# Substitutions in a minibinder against MutT

The target is the mutator protein MutT from Hyphomicrobiales.

Target sequence: MPGIGTFPVVGVMALVVQDQRILMVRRTKAPDAGRWSFPAGKVELGEAIEAAALRELFEETRVRAAVCGITVVTDAITRSSSGAVQSHFAIFGALCQWAGGEPVAGDDATEARWISSAEMRSLDLALAFDVAGLAHAALAASLCG

Starting binder: MEEYYLVRLELDDSGVPPSTMIMTEEQVERLLELIGEEDVREERAVYHVDGRTITLIRIIRRR

Structure prediction before any mutation:
């Protein structure tokens, strides 16, 4: 699909921390279907990055949060065995503080759970970017008031 | 006085692009505790842990 692969897609993810745990979802779609990551999706035309992060968060988990800041930048790039780029998301990450709701898997996730650092070691994490590294950084950042 | 750091996370030998995060000094201290590393108060520090390279670059604080 030449037109779809012509430009990176702008993505957002929500790094929601509560009580030394980070909110994670099990993905339903490629890449990394069946693996754990953060609530995430595409920024829609006309949508501010913070609003996109909170919308995707609610759609996927029913959780509400307050954005502390857009503090993370990463890429998620996948390639075929021949090396051709199959997808490229340029992703803004919103560090968030929980503000309500208990996680319930939504339309685009099979599961949604609060995950501690210890529990994360047993999860099959998405491979397109450093989920574990970002999760630890977000957990460390949760001390902001 | 409050200091900030650019925190760059890179998975070694993976081909995965690096991630960057802005953290305060206190948050960096917490991160180093979580990964079991000593706090090095330098302008730039590099840690190699669990197949990951973590680079901390101190940003001159504002009041």
């Amino acid at each position: 699909m030449p037109g779809i692969g012509t430009f990176p897609v702008v993505g957002v993810m929500a790094l929601v921390v509560q009580d030394q745990r980070i909110l994670m979802v099990r993905r339903t779609k490629a890449p990394d279907a069946g693996r754990w990551s953060f609530p995430a999706g595409k920024v829609e035309l006309g949508e501010a990055i913070e609003a996109a992060a909170l919308r995707e968060l609610f759609e996927e988990t029913r959780v509400r949060a307050a954005v502390c800041g857009i503090t993370v930048v990463t890429d998620a790039i996948t390639r075929s065995s021949s090396g051709a780029v199959q997808s490229h998301f340029a992703i803004f990450g919103a560090l968030c503080q929980w503000a309500g709701g208990e996680p319930v898997a939504g339309d685009d996730a099979t599961e949604a759970r609060w995950i501690s650092s210890a529990e994360m070691r047993s999860l099959d994490l998405a491979l397109a970017f450093d989920v574990a590294g970002l999760a630890h950084a977000a957990l460390a950042a949760s001390l902001c008031g | 006085m409050e200091e900030y750091y650019l925190v760059r996370l890179e998975l070694d030998d993976s081909g995965v692009p690096p991630s960057t995060m802005i953290m305060t000094e206190e948050q960096v201290e917490r991160l180093l505790e979580l990964i079991g590393e000593e706090d090095v108060r330098e302008e730039r520090a590099v840690y190699h842990v669990d197949g990951r390279t973590i680079t901390l670059i101190r940003i001159i604080r504002r009041r």

All structures here are computed, so every effect on binding is a prediction rather than a measurement.

## Leu9 to Ile

What's the likely effect of changing binder Leu9 to Ile? Likely no real change. Leucine rests against target Gly133 from the binder's first strand, whereas isoleucine only grazes Asp130, Gly133 and Ala137. The starting binder remains the current lead.

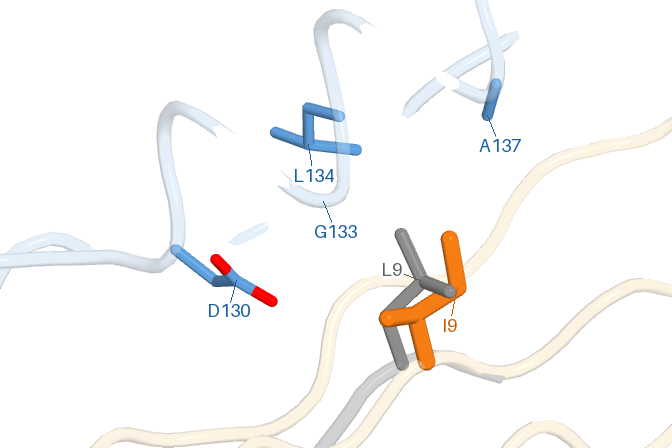
Leu9 to Ile near target Asp130, Gly133, Leu134 and Ala137, with the old side chain gray, the new orange and target residues blue. Each close-up shows one of several predicted models, with close polar atoms joined by dashes; the description keeps to bonds found in a majority of the models.

## Leu11 to Tyr

How would you describe the impact of Leu11 to Tyr on binding? Negative, most likely. Leucine lies against target Asp130, but with tyrosine the binder finds no reliable placement. The larger ring may not fit.

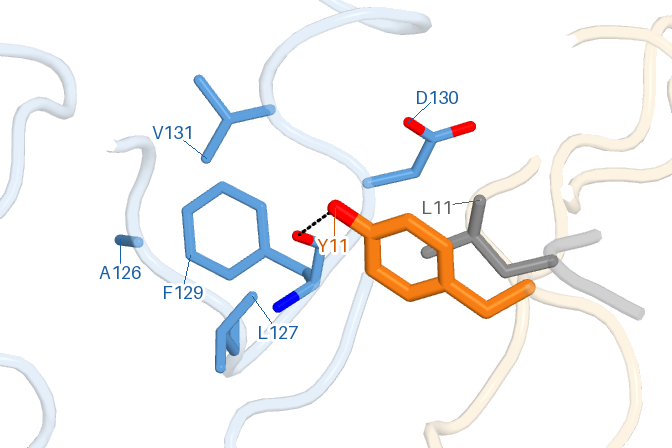
Leu11 to Tyr near target Phe129, Asp130 and Val131.

## Met21 to Lys

Is Met21 to Lys a help, a hindrance or neither? A predicted hindrance. Methionine, on the binder's second strand, touches target Ala137; with lysine, the docking becomes uncertain. A charge probably suits this nonpolar surface poorly.

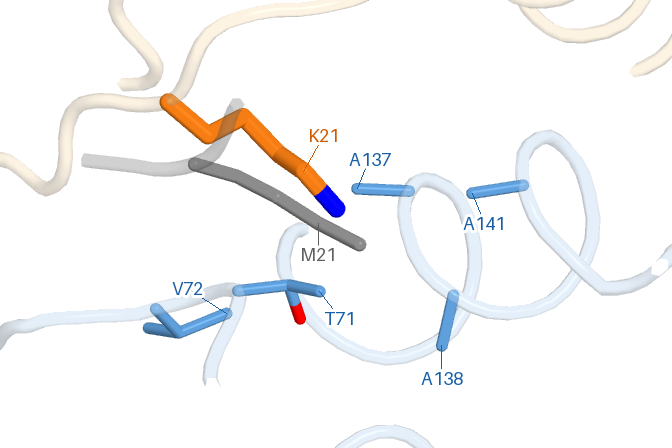
Met21 to Lys near target Thr71, Val72 and Ala137.

## Pro17 to Thr

Which way does Pro17 to Thr move binding? Neither way, in the model. This loop position keeps its contact with target Asp75 but loses Ile77, while binder Leu31 picks up target Ala140. The current lead stays.

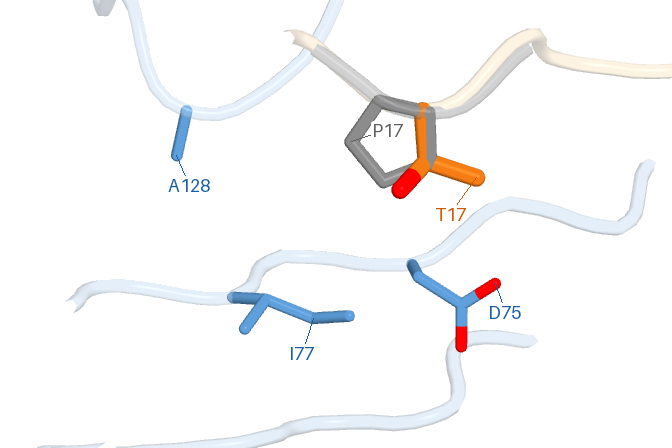
Pro17 to Thr near target Asp75, Ile77 and Ala128.

## Glu3 to Arg and Gly15 to Asp

Would Glu3 to Arg with Gly15 to Asp hurt binding? No, the pair should help, and this design becomes the current lead. Neither loop position touches the target steadily before or after, so contacts explain neither the gain nor which substitution supplies it.

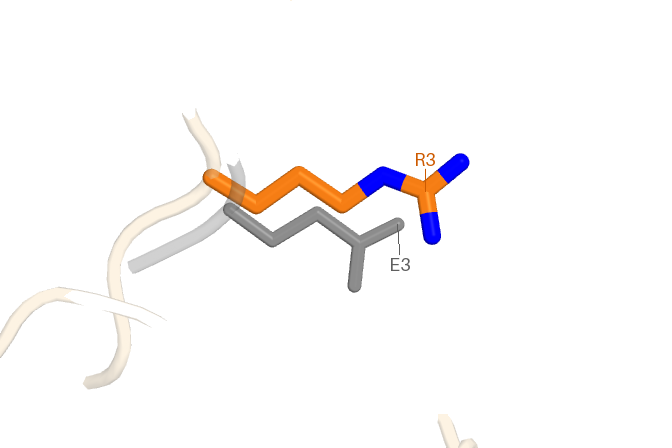
Glu3 to Arg, with no target residue close enough to draw.

## Glu26 to Arg and Arg30 to Ala

What's the likely effect of Glu26 to Arg with Arg30 to Ala? Likely a gain in binding, and both carry forward. In the binder's helix, position 26 has no steady target contact either way, while alanine keeps arginine's contact with target Ala140. Binder Leu34 shifts from target Ala140 to His136. The helices may sit together more comfortably, though neither substitution can be credited alone.

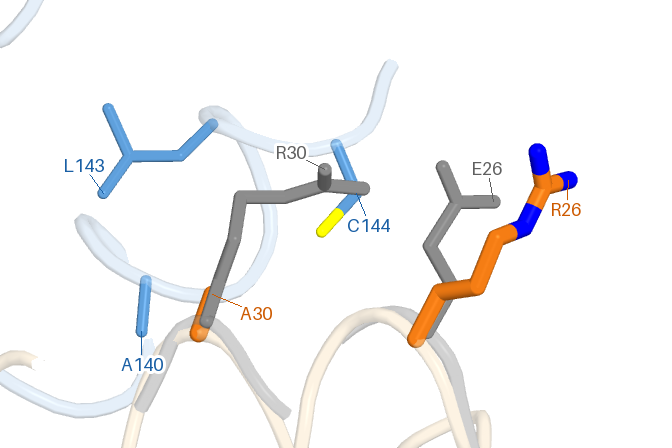
Glu26 to Arg and Arg30 to Ala near target Ala140, Leu143 and Cys144.

## Leu9 to Asp

How would you describe the impact of Leu9 to Asp? Strongly negative, most likely. Leucine covers target Gly133 and Leu134, while aspartate leaves no dependable pose. Since isoleucine is tolerated, the likely problem is burying a charge, particularly near target Asp130.

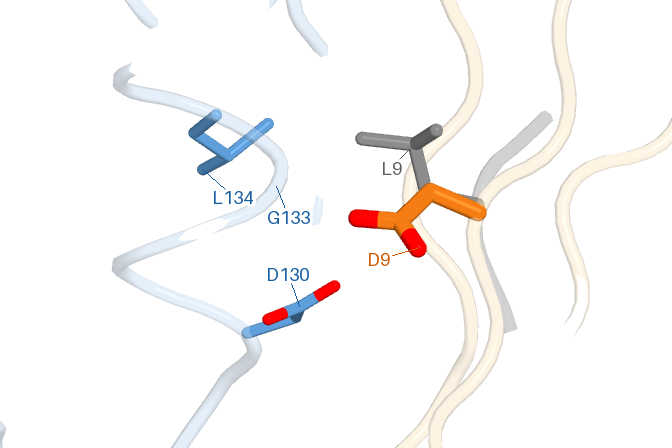
Leu9 to Asp near target Asp130, Gly133 and Leu134.

## Gln27 to Phe and Ala30 to Ile

What's your verdict on Gln27 to Phe with Ala30 to Ile? A major hindrance, by prediction. In the current lead, glutamine hydrogen-bonds to the backbone of target Ala141, and Ala30 meets target Ala140. The variant has no convincing placement. Phenylalanine cannot make that side-chain bond, and either replacement might crowd the target helix.

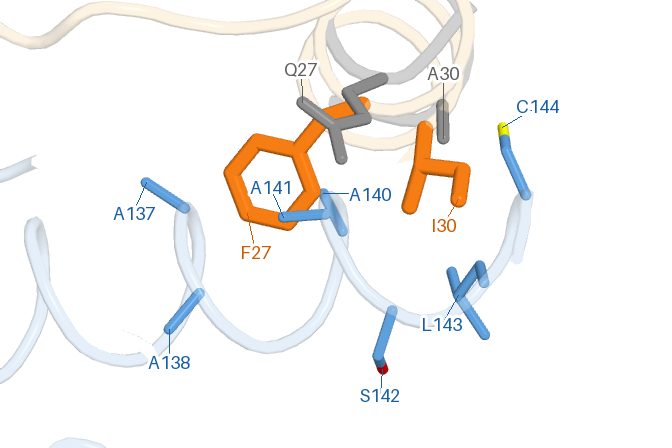
Gln27 to Phe and Ala30 to Ile, overlaid on the earlier pose, near target Ala140, Ala141 and Cys144.

## Thr20 to Tyr

In which direction does Thr20 to Tyr shift binding? Upward: predicted binding improves, making this the current lead. Both residues pair with target Val73 through a backbone hydrogen bond, and binder Met21 now also reaches target Leu95. Tyrosine may act indirectly by adjusting how the strand sits.

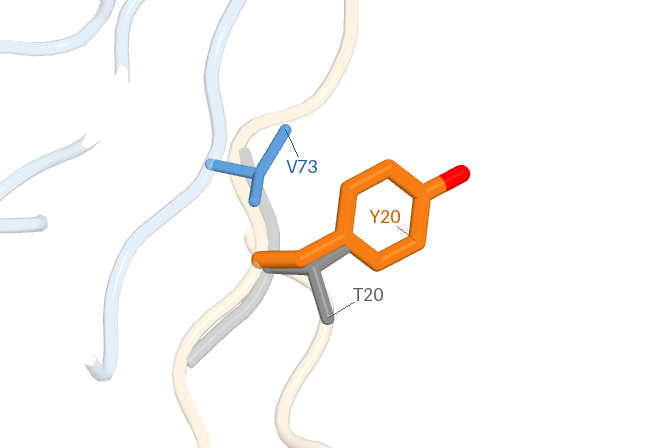
Thr20 to Tyr beside target Val73.

## Leu11 to Val

Would Leu11 to Val hurt binding? Yes, it's predicted to hurt. Valine still touches target Asp130, so no lost contact explains the drop. With tyrosine also unfavorable, leucine's intermediate size may fit best.

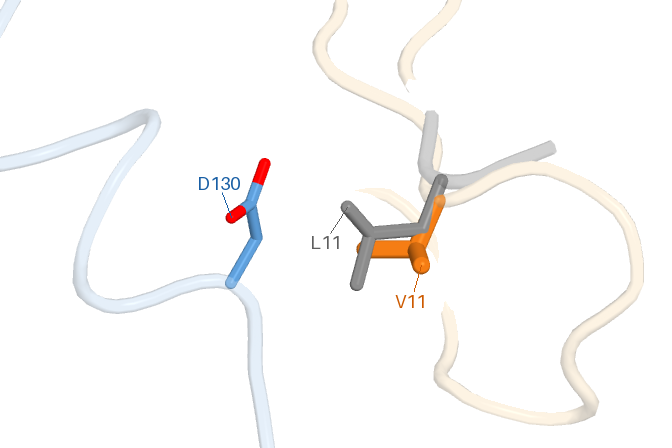
Leu11 to Val beside target Asp130.

## Leu9 to Ile and Tyr20 to Phe

What's the likely effect of Leu9 to Ile with Tyr20 to Phe? Likely no real change, and the current lead stands. Isoleucine keeps target Gly133 but loses Leu134, while phenylalanine preserves the backbone bond to target Val73. Tyrosine's hydroxyl appears dispensable.

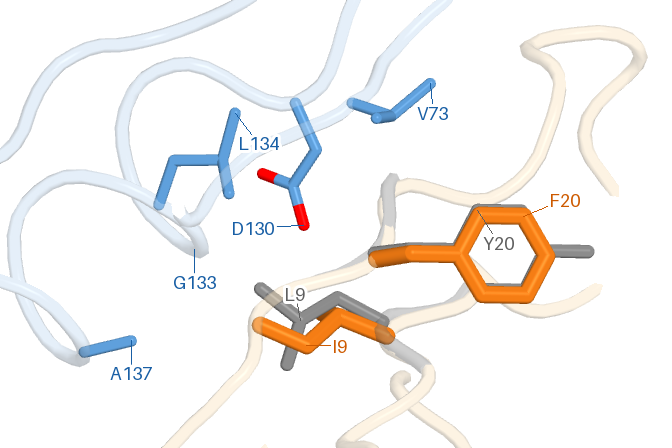
Leu9 to Ile and Tyr20 to Phe near target Val73, Gly133 and Leu134.

## Ile22 to Thr and Arg52 to Ser

How would you describe the impact of Ile22 to Thr with Arg52 to Ser? Negligible, most likely, so neither is kept. Position 22 goes from a backbone bond with target Thr71 to a faint touch. Position 52, on the fourth strand, loses its salt bridge to target Asp130 and its contact with Gly133. Binder Leu34 may compensate, gaining a backbone bond to target Arg121 and contacts with Leu139 and Ala140.

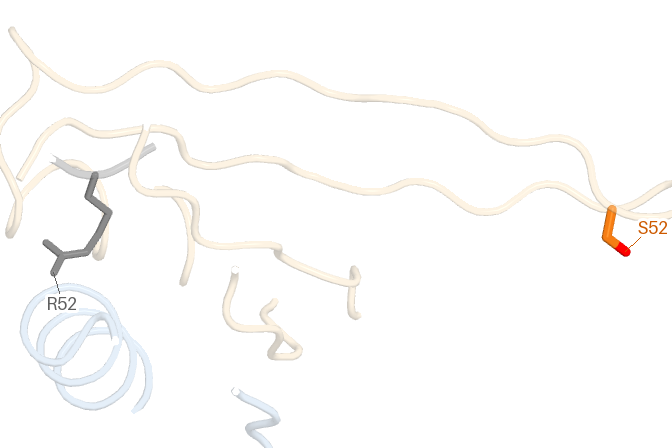
Arg52 to Ser, with the old binder overlaid on the new pose and no target residue close enough to draw.

## Met21 to Ile

Does Met21 to Ile help, hinder or do neither? It is expected to hinder badly. Methionine nestles among target Thr71, Val72, Leu95 and Ala137, whereas isoleucine yields no trustworthy pose. Being nonpolar seems insufficient: a shorter, branched side chain probably cannot fill this pocket.

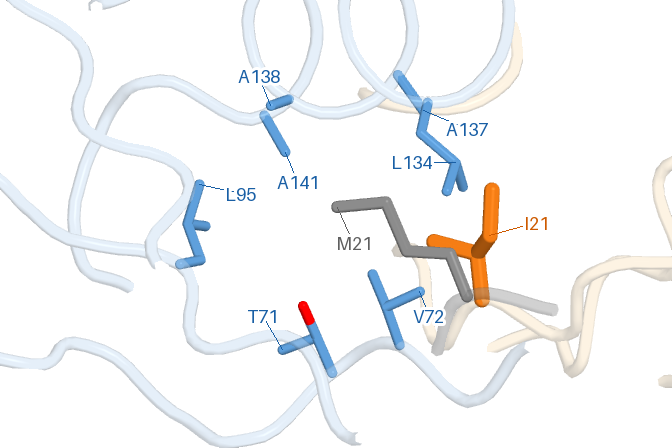
Met21 to Ile near target Thr71, Val72, Leu95 and Ala137.

## Ile22 to Leu

Which way does binding go with Ile22 to Leu? Sharply downward, in the prediction. The backbone bond to target Thr71 survives, so contacts do not explain this. Isoleucine and the threonine tolerated earlier alongside Ser52 both branch at the beta carbon, which may favor the strand's shape.

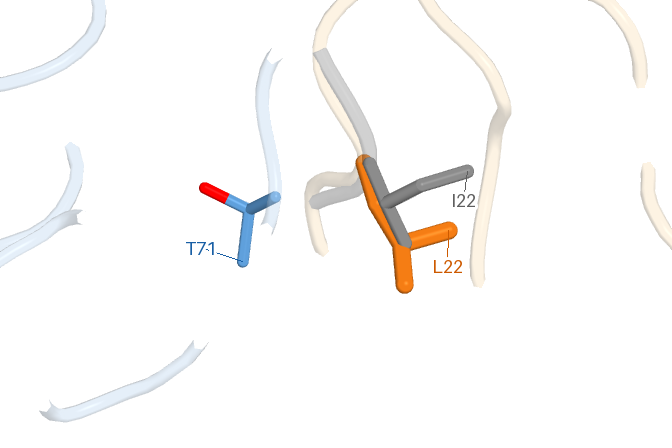
Ile22 to Leu beside target Thr71.

## Ile35 to Leu

Would Ile35 to Leu hurt binding? No, it should help, and this design becomes the current lead. Isoleucine has no steady target contact, but leucine reaches target His136, although binder Leu31 loses target Ala140. Leucine's shape and greater preference for helices may both contribute.

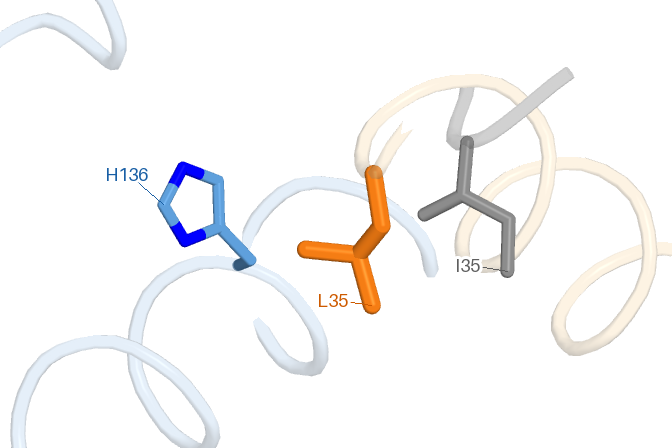
Ile35 to Leu beside target His136.

## Pro17 to Val and Leu34 to Ile

What's the likely effect of Pro17 to Val with Leu34 to Ile? Likely a loss in binding. Valine keeps target Asp75 but loses Ile77, while isoleucine keeps target His136 and adds Ala140. Threonine at 17 loses Ile77 without penalty, so isoleucine's poorer fit in a helix is a plausible cause, though not isolated.

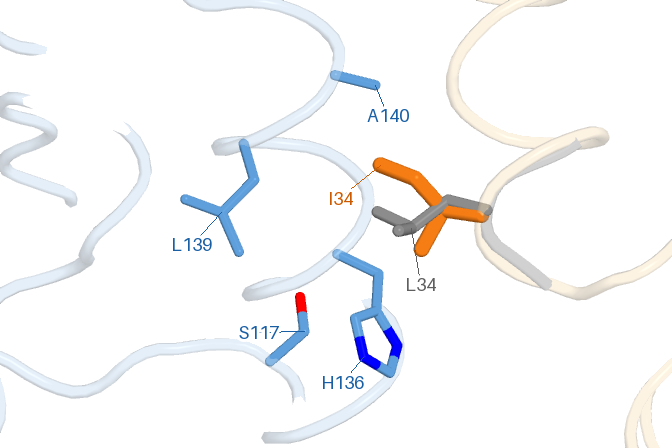
Leu34 to Ile near target His136, Leu139 and Ala140.

## Met21 to Tyr

How would you describe the impact of Met21 to Tyr? Very negative, most likely. Tyrosine retains target Val72 and Ala137 but loses Leu95, and binder Leu9 loses target Leu134. The rigid ring probably cannot follow the pocket as methionine does.

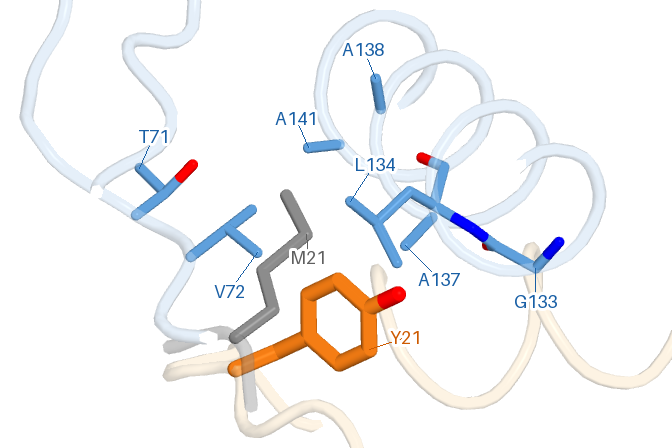
Met21 to Tyr near target Val72, Leu134 and Ala137.

## What MutT wants from a binder

The best design, predicted to bind far better than the start, combines Glu3 to Arg, Gly15 to Asp, Thr20 to Tyr, Glu26 to Arg, Arg30 to Ala and Ile35 to Leu.

Final binder: MERYYLVRLELDDSDVPPSYMIMTERQVEALLELLGEEDVREERAVYHVDGRTITLIRIIRRR

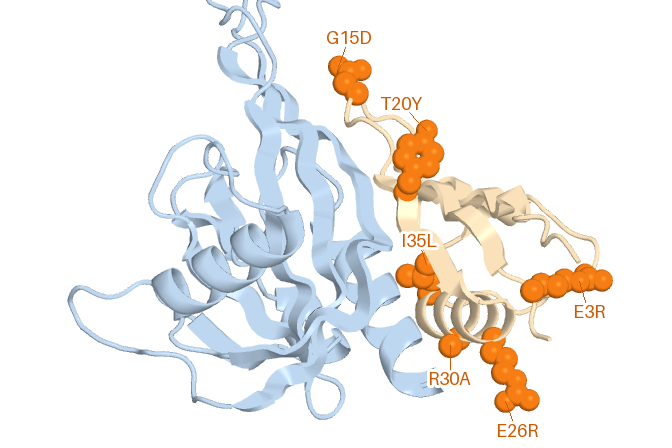
The final complex, with the target pale blue, the binder pale orange and side chains that differ from the start as orange spheres.

The predictions favor a binder strand paired with the target's, through backbone bonds from positions 20 and 22 to target Val73 and Thr71. An aromatic residue suits 20, and isoleucine suits 22. Between them, flexible, uncharged Met21 fits against target Val72, Leu95 and Ala137. Nearby, position 9 favors leucine or isoleucine, and position 11 favors leucine against target Asp130. The salt bridge from binder Arg52 appears less essential.

Along the binder's helix, the models favor Gln27 bonding to target Ala141, a small Ala30 against Ala140, and leucines at 31, 34 and 35 around His136. They argue against lysine, isoleucine or tyrosine at 21, aspartate at 9, tyrosine or valine at 11, leucine at 22, and bulky nonpolar residues at 27 and 30 together.